# A minibinder against an Actinomycetes polyketide cyclase

The target is a polyketide cyclase from Actinomycetes.

Target sequence: MPCPAPPDAFYDLLVDPRRRPEWQSSLRRVDAVRPAGGGPVASSGTTWRDVTVVPGITPSMRLTVAERPTHWVEEGRFGAFRAWLRLDLLPHGAGSQAVPRFVVHGPLGLGRLLTLTAVPAIRADLHRAAALAAGA

Starting binder sequence: NSEAEAKAEAEALLALLEPVLQFVAIALKNLGATGLSIDRKQESPDLTTFTIRATKNGKPFVLTVDFDGKKKRASLRKASDELTDFTEEIAAFN

No one has measured binding for any of these proteins; the structures and the effects described here are all outputs of a structure prediction model.

## Trial 1: P19L

P19 sits in the binder's helix 1, where it lay against the target's I57. The mutation P19L swapped this rigid residue for a longer, flexible nonpolar one. It was predicted to leave binding about unchanged, so the parent sequence stayed as it was. L19 had no reliably modelled position. Both side chains are nonpolar, which may be why the exchange cost little, though the contacts do not settle the matter.

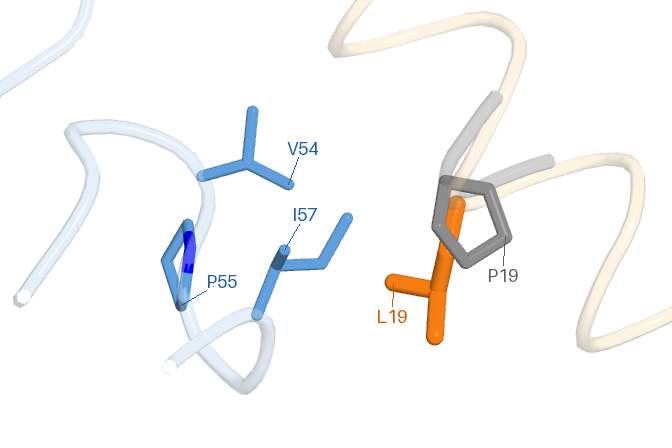
P19L, with the old side chain in gray, the new one in orange and the target's V54, P55 and I57 in blue. Dashes in these pictures mark polar contacts in a single prediction; some don't hold up in repeat predictions, and the text doesn't count them.

## Trial 2: I26F

I26, further along helix 1, rested on the target's S26 and V53. I26F put a larger aromatic ring there. The expected affinity barely moved, and the parent sequence was kept. F26 still met V53 but no longer S26. Elsewhere, the binder's L16 gained contact with the target's F81, while N30 lost a hydrogen bond to R128 and F93 lost its contact with P100. The added bulk probably brought no net advantage because gains and losses roughly offset each other.

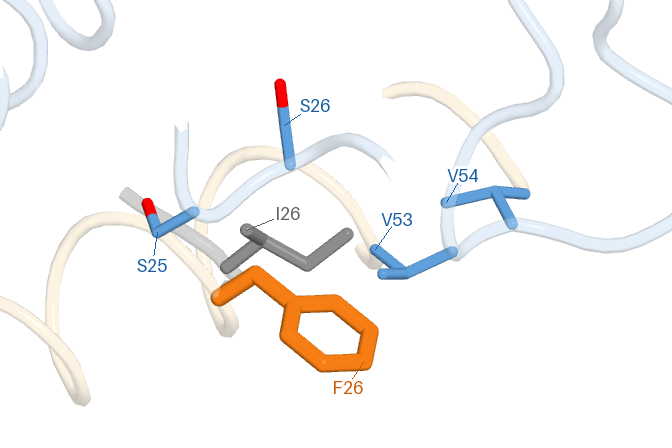
I26F beside the target's S25, S26, V53 and V54.

## Trial 3: A27N, F61M and K72A

This trial combined three mutations. A27, in helix 1, touched the target's T117. F61, in strand 3, had no lasting contact with the target, and K72, in strand 4, only grazed L108. Together the changes were predicted to be neutral for binding, and the parent sequence remained in place. N27 reached T117, A118 and A121, M61 stayed out of contact, and A72 still just brushed L108. The larger side chain at 27 likely explains its wider contact, but the trial cannot separate the three effects.

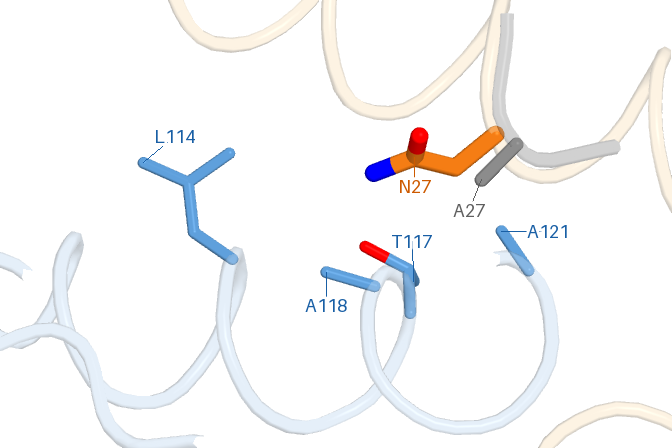
A27N beside the target's L114, T117, A118 and A121.

## Trial 4: L31M

L31, near the end of helix 1, lay against the target's P120. L31M replaced one nonpolar side chain with another of similar size. No real change in affinity was expected, and the parent sequence was retained. M31 kept the contact with P120, which fits the close likeness of the two residues.

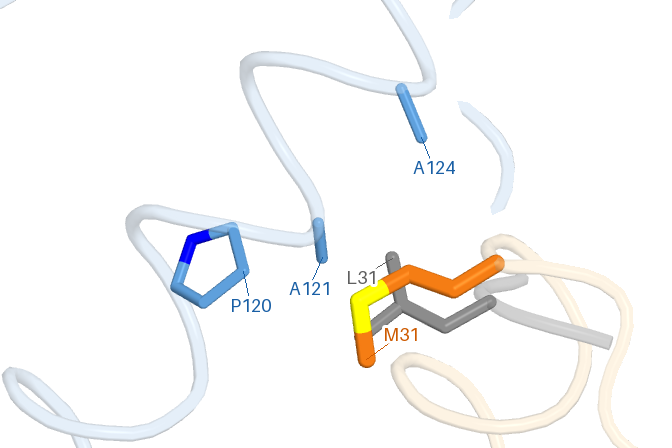
L31M beside the target's P120, A121 and A124.

## Trial 5: N30M

N30, in helix 1, was among the most polar contacts of the parent sequence. Its side chain hydrogen-bonded to the target's S25, D125 and R128 and to the backbone of A121, and it also lay against S25. N30M removed that polar group. Even so, binding was predicted to stay about level, and the mutation was not carried forward. M30 could not be placed with confidence. Methionine is poorly suited to replace those hydrogen bonds, so their loss appears to have mattered little to the prediction.

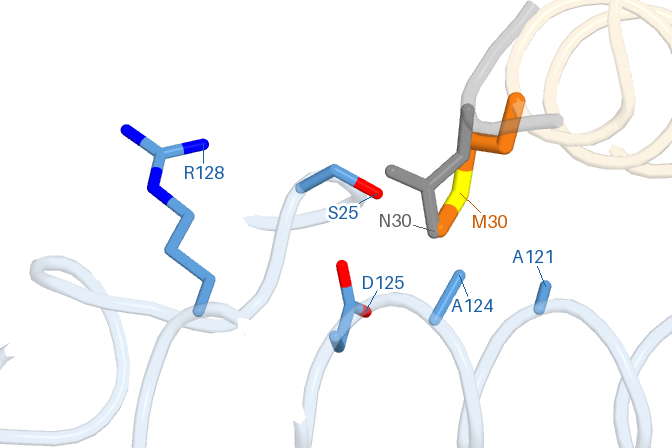
N30M beside the target's S25, A121, A124, D125 and R128.

## Trial 6: A27N and D85F

A27N returned, this time with D85F. A27 still touched the target's T117 in the parent sequence, while D85, in helix 2, had no lasting contact. The pair was predicted to improve binding, and both mutations became part of the parent sequence. N27 hydrogen-bonded to T117 and also lay against T117 and A118. F85 made no steady contact of its own. F23 gained contact with the target's S26, and N30 lost its hydrogen bond to R128. A polar side chain able to pair with T117 may have helped, but neither mutation was tested alone, so the credit stays shared.

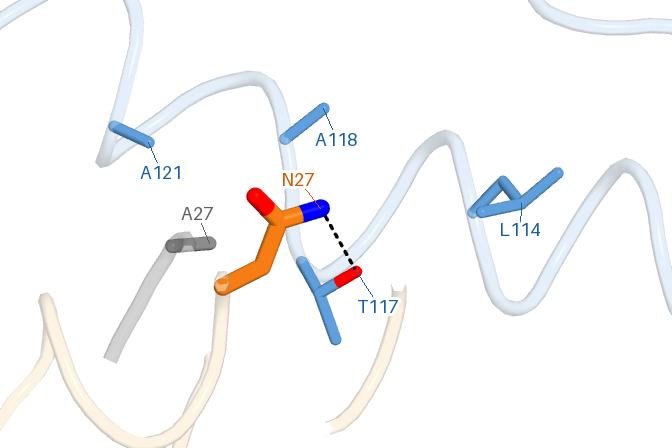
A27N beside the target's L114, T117, A118 and A121.

## Trial 7: P19L

P19L was tried again, now beside N27 and F85. P19 still rested on the target's I57. The mutation was expected to leave affinity much the same, and P19 stayed in the parent sequence. L19 made only passing contact with V54, P55 and I57. L16 gained contact with L110, and N30 gained both contact with S25 and a hydrogen bond to R128, while L13 lost P107. The light contact of L19 offers one possible reason why the extra nonpolar bulk brought no gain.

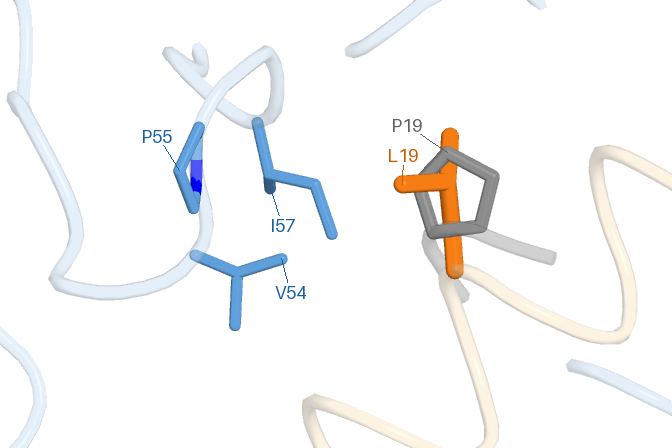
P19L beside the target's V54, P55 and I57.

## Trial 8: L13F, N30Q and L63F

L13, early in helix 1, touched the target's P107 and L108. N30 now only grazed S25, and L63, in strand 3, only grazed L113. The three mutations together were predicted to have little effect on binding, and none was kept. F13 met L108 and L110, Q30 hydrogen-bonded to D125 and lay against A124, and F63 settled on L113. V20 also gained L110, while L17 lost L110 and F23 lost S26. The larger side chains likely extended the reach at these positions, with losses nearby as a plausible offset.

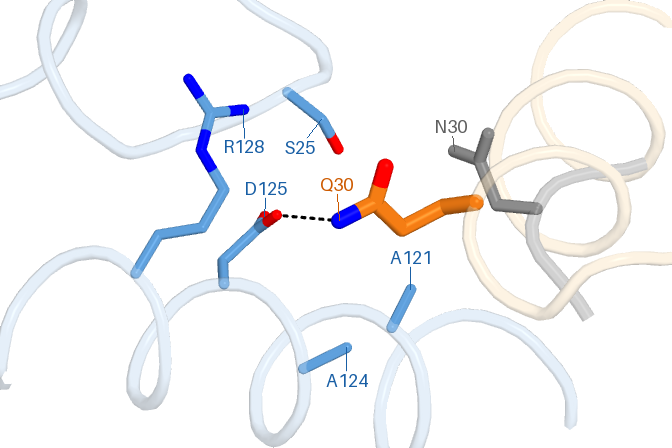
N30Q beside the target's S25, A121, A124, D125 and R128.

## Trial 9: L31A

L31 again lay against the target's P120, and L31A cut its side chain back to a single methyl group. Predicted binding held about steady, and L31 remained in the parent sequence. A31 still touched P120, although L17 lost its contact with L110. Since the small residue kept the P120 contact, the larger one was probably not essential to it.

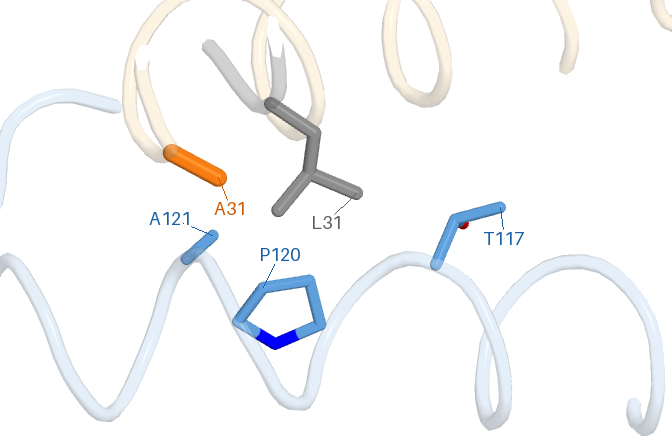
L31A beside the target's T117, P120 and A121.

## Trial 10: L13M

This trial changed L13, which touched the target's P107 and L108, to methionine. The expected affinity was about the same, and the parent sequence did not change. M13 kept L108 but lost P107. V20 gained L110 and L113, while L17 lost L110 and F23 lost S26. Methionine is also nonpolar, which probably explains why it was tolerated beside L108.

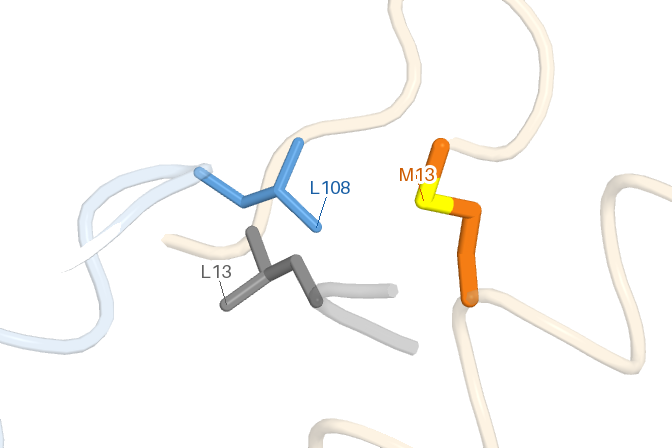
L13M beside the target's L108, with the old binder laid onto the new pose.

## Trial 11: L17Y, L28Y and E89V

L17, in helix 1, lay against the target's L110. L28, in the same helix, just reached T117, and E89, in helix 2, made light contact with P120 and R123. Together the three mutations were predicted to impair binding, and the parent sequence was kept. None of the new side chains had a dependable modelled position. Valine cannot offer R123 the negative charge that glutamate does, which may have contributed, but the trial does not show which mutation did the harm.

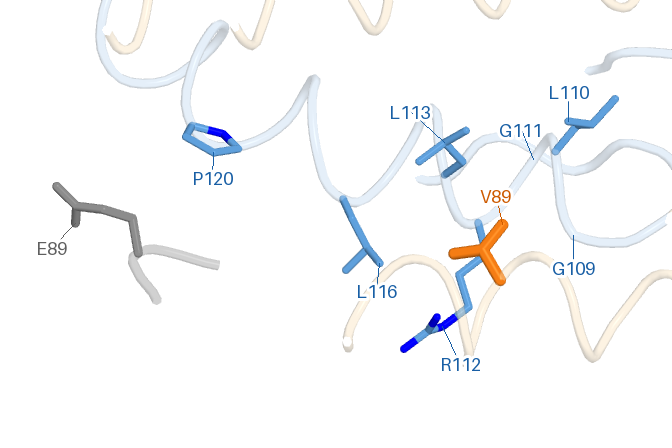
E89V beside the target's G109, L110, G111, R112, L113, L116 and P120, with the variant laid onto the earlier design's pose.

## Trial 12: L17K

Here L17, which touched the target's L110, was changed alone, to lysine. The mutation was expected to reduce affinity greatly, and L17 was retained. K17 had no trustworthy position in the model. A positive charge is a poor match for a nonpolar leucine, which is the likely reason for the large drop.

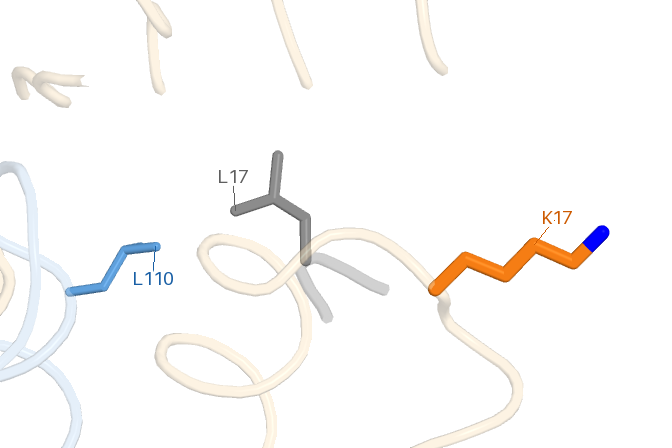
L17K beside the target's L110, with the variant laid onto the earlier design's pose.

## Trial 13: T87I

T87, in helix 2, had no steady contact with the target. T87I made the side chain larger and fully nonpolar. Binding was predicted to suffer, and T87 stayed. I87 did gain contact with the target's L116, so the contacts do not explain the result. A new nonpolar contact was evidently not enough by itself.

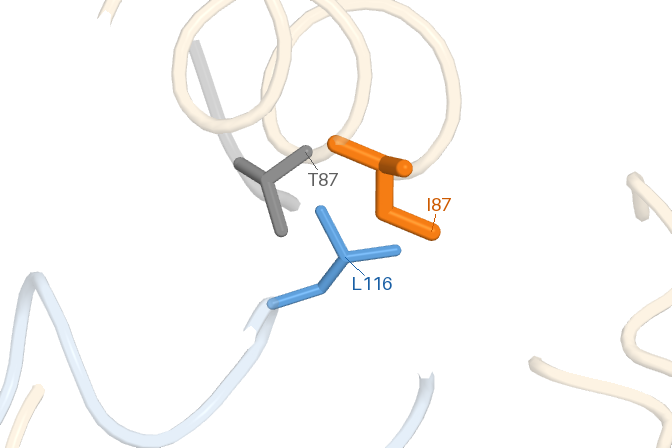
T87I beside the target's L116.

## Trial 14: L16T, L28A and L31F

All three positions are in helix 1. L16 lay against the target's F78 and F81, L28 grazed T117, and L31 touched P120. The combination was expected to reduce affinity, and the parent sequence went forward unaltered. None of the three new residues was placed reliably. Threonine is smaller and more polar than leucine, so a weaker match to the two phenylalanines is one possible cause, but the three effects cannot be separated.

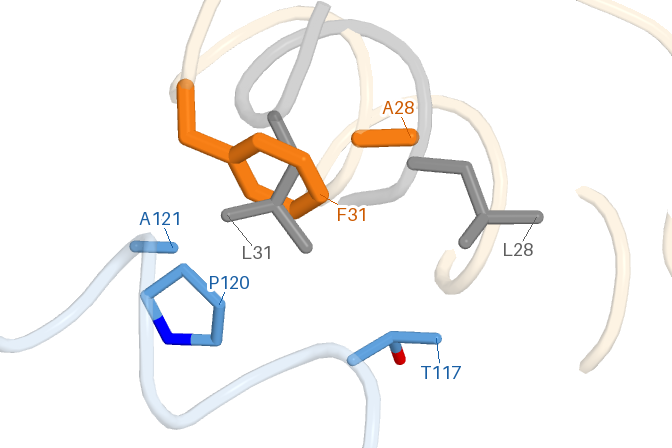
L31F and L28A beside the target's T117, P120 and A121.

## Trial 15: F23Q

F23, in helix 1, spread over the target's S26, T52, V54 and I57. F23Q replaced the aromatic ring with a smaller polar side chain. The change was predicted to improve binding, and Q23 joined the parent sequence. Q23 touched V54 and L114. L31 gained T117, while L17 lost L110 and I26 lost V53. With several contacts given up, the contact pattern does not explain the gain; it suggests only that the ring was not needed here.

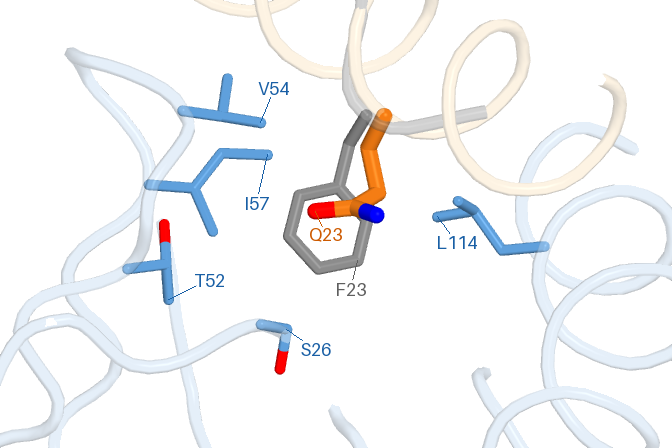
F23Q beside the target's S26, T52, V54, I57 and L114.

## Trial 16: P19L

P19L was now tested beside Q23, with P19 still against the target's I57. This time it was expected to reduce affinity sharply, and P19 was kept. L19 had no settled position, and the I57 contact was gone. The same mutation had been neutral when F23 was present, so its effect probably depends on the surrounding residues.

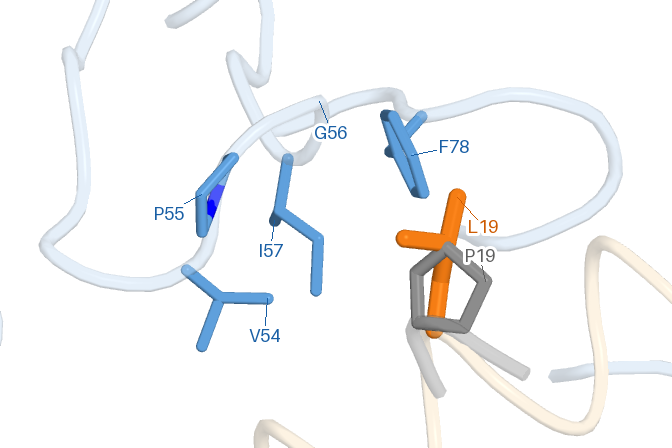
P19L beside the target's V54, P55, G56, I57 and F78.

## Trial 17: P19L, I26V and L31A

P19L came back with two partners. P19 touched the target's I57, I26 made slight contact with V53 and V54, and L31 lay against T117 and P120. The trio was predicted to improve binding, and all three mutations entered the parent sequence. The binder's pose shifted: L19 met I57 and F78, V26 met V53, and A31 kept P120. L17 regained L110, Q23 gained I57, and V24 exchanged L114 for T117, while L16 lost G79 and F93 lost P120. Smaller residues at 26 and 31 may have let the helix settle differently, though the separate contributions are unknown.

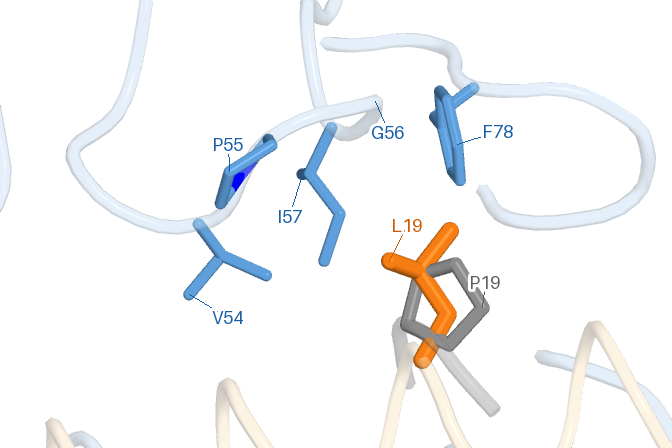
P19L beside the target's V54, P55, G56, I57 and F78.

## Trial 18: K78L

K78 sits in a binder loop and had no steady contact with the target. K78L exchanged its positive charge for a nonpolar side chain. The mutation was predicted to improve binding by a large margin, and it was carried forward. L78 did not touch the target either. L16 gained L110, V26 gained S26 and N27 gained A121, while L17 lost L110 and Q23 lost V54 and I57. Any benefit must therefore be indirect, and the contacts do not show how it arises.

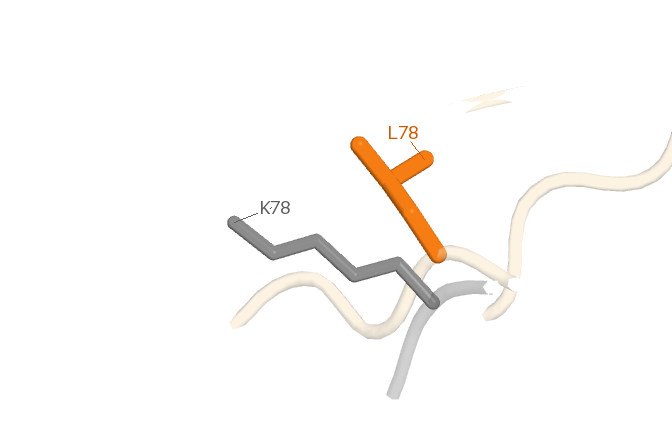
K78L, with the old binder laid onto the new pose and no target residue close enough to be drawn.

## The final design

The sequence from trial 18 was the best overall, and its predicted binding was far better than that of the starting design. It carries P19L, F23Q, I26V, A27N, L31A, K78L and D85F.

Final binder sequence: NSEAEAKAEAEALLALLELVLQQVAVNLKNAGATGLSIDRKQESPDLTTFTIRATKNGKPFVLTVDFDGKKKRASLRLASDELTFFTEEIAAFN

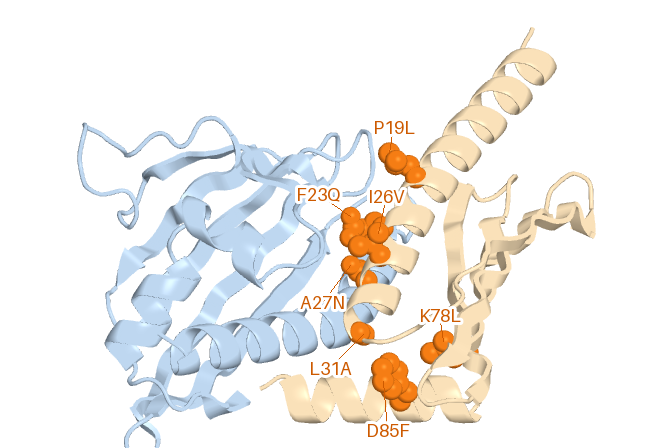
The whole final complex, with the target in pale blue, the binder in pale orange and the side chains that differ from the start as orange spheres.

## What this target wants from a binder

The predictions favor a largely nonpolar helix 1 laid across the target's nonpolar surface. In the final model, L13 meets L108, L16 meets F81 and L110, and V20 meets F81, L110 and L114. Position 13 accepted methionine without loss. Position 17 should stay nonpolar: lysine there was strongly unfavorable, although L17 itself has no listed contact in the final model.

Around the target's V53 to I57, context matters. Glutamine at 23 was favored over phenylalanine. Leucine at 19 was neutral or harmful alone, and favorable only alongside V26 and A31. Position 31 needs only a small nonpolar residue against P120, and phenylalanine there appeared only in a losing combination.

Near T117, asparagine at 27 is a reasonable choice, since it can hydrogen-bond there, but its gain came together with D85F. Position 30 seems forgiving, as losing its hydrogen bonds made little predicted difference.

In helix 2, F86, I90 and F93 supply nonpolar contacts, and E89 forms a salt bridge with R123. Keeping that negative charge is sensible, though its loss was tested only in combination. T87 is best left alone.

Finally, contact gained is not the same as predicted affinity gained. T87I added a contact and fared worse, while K78L touched nothing on the target and fared far better.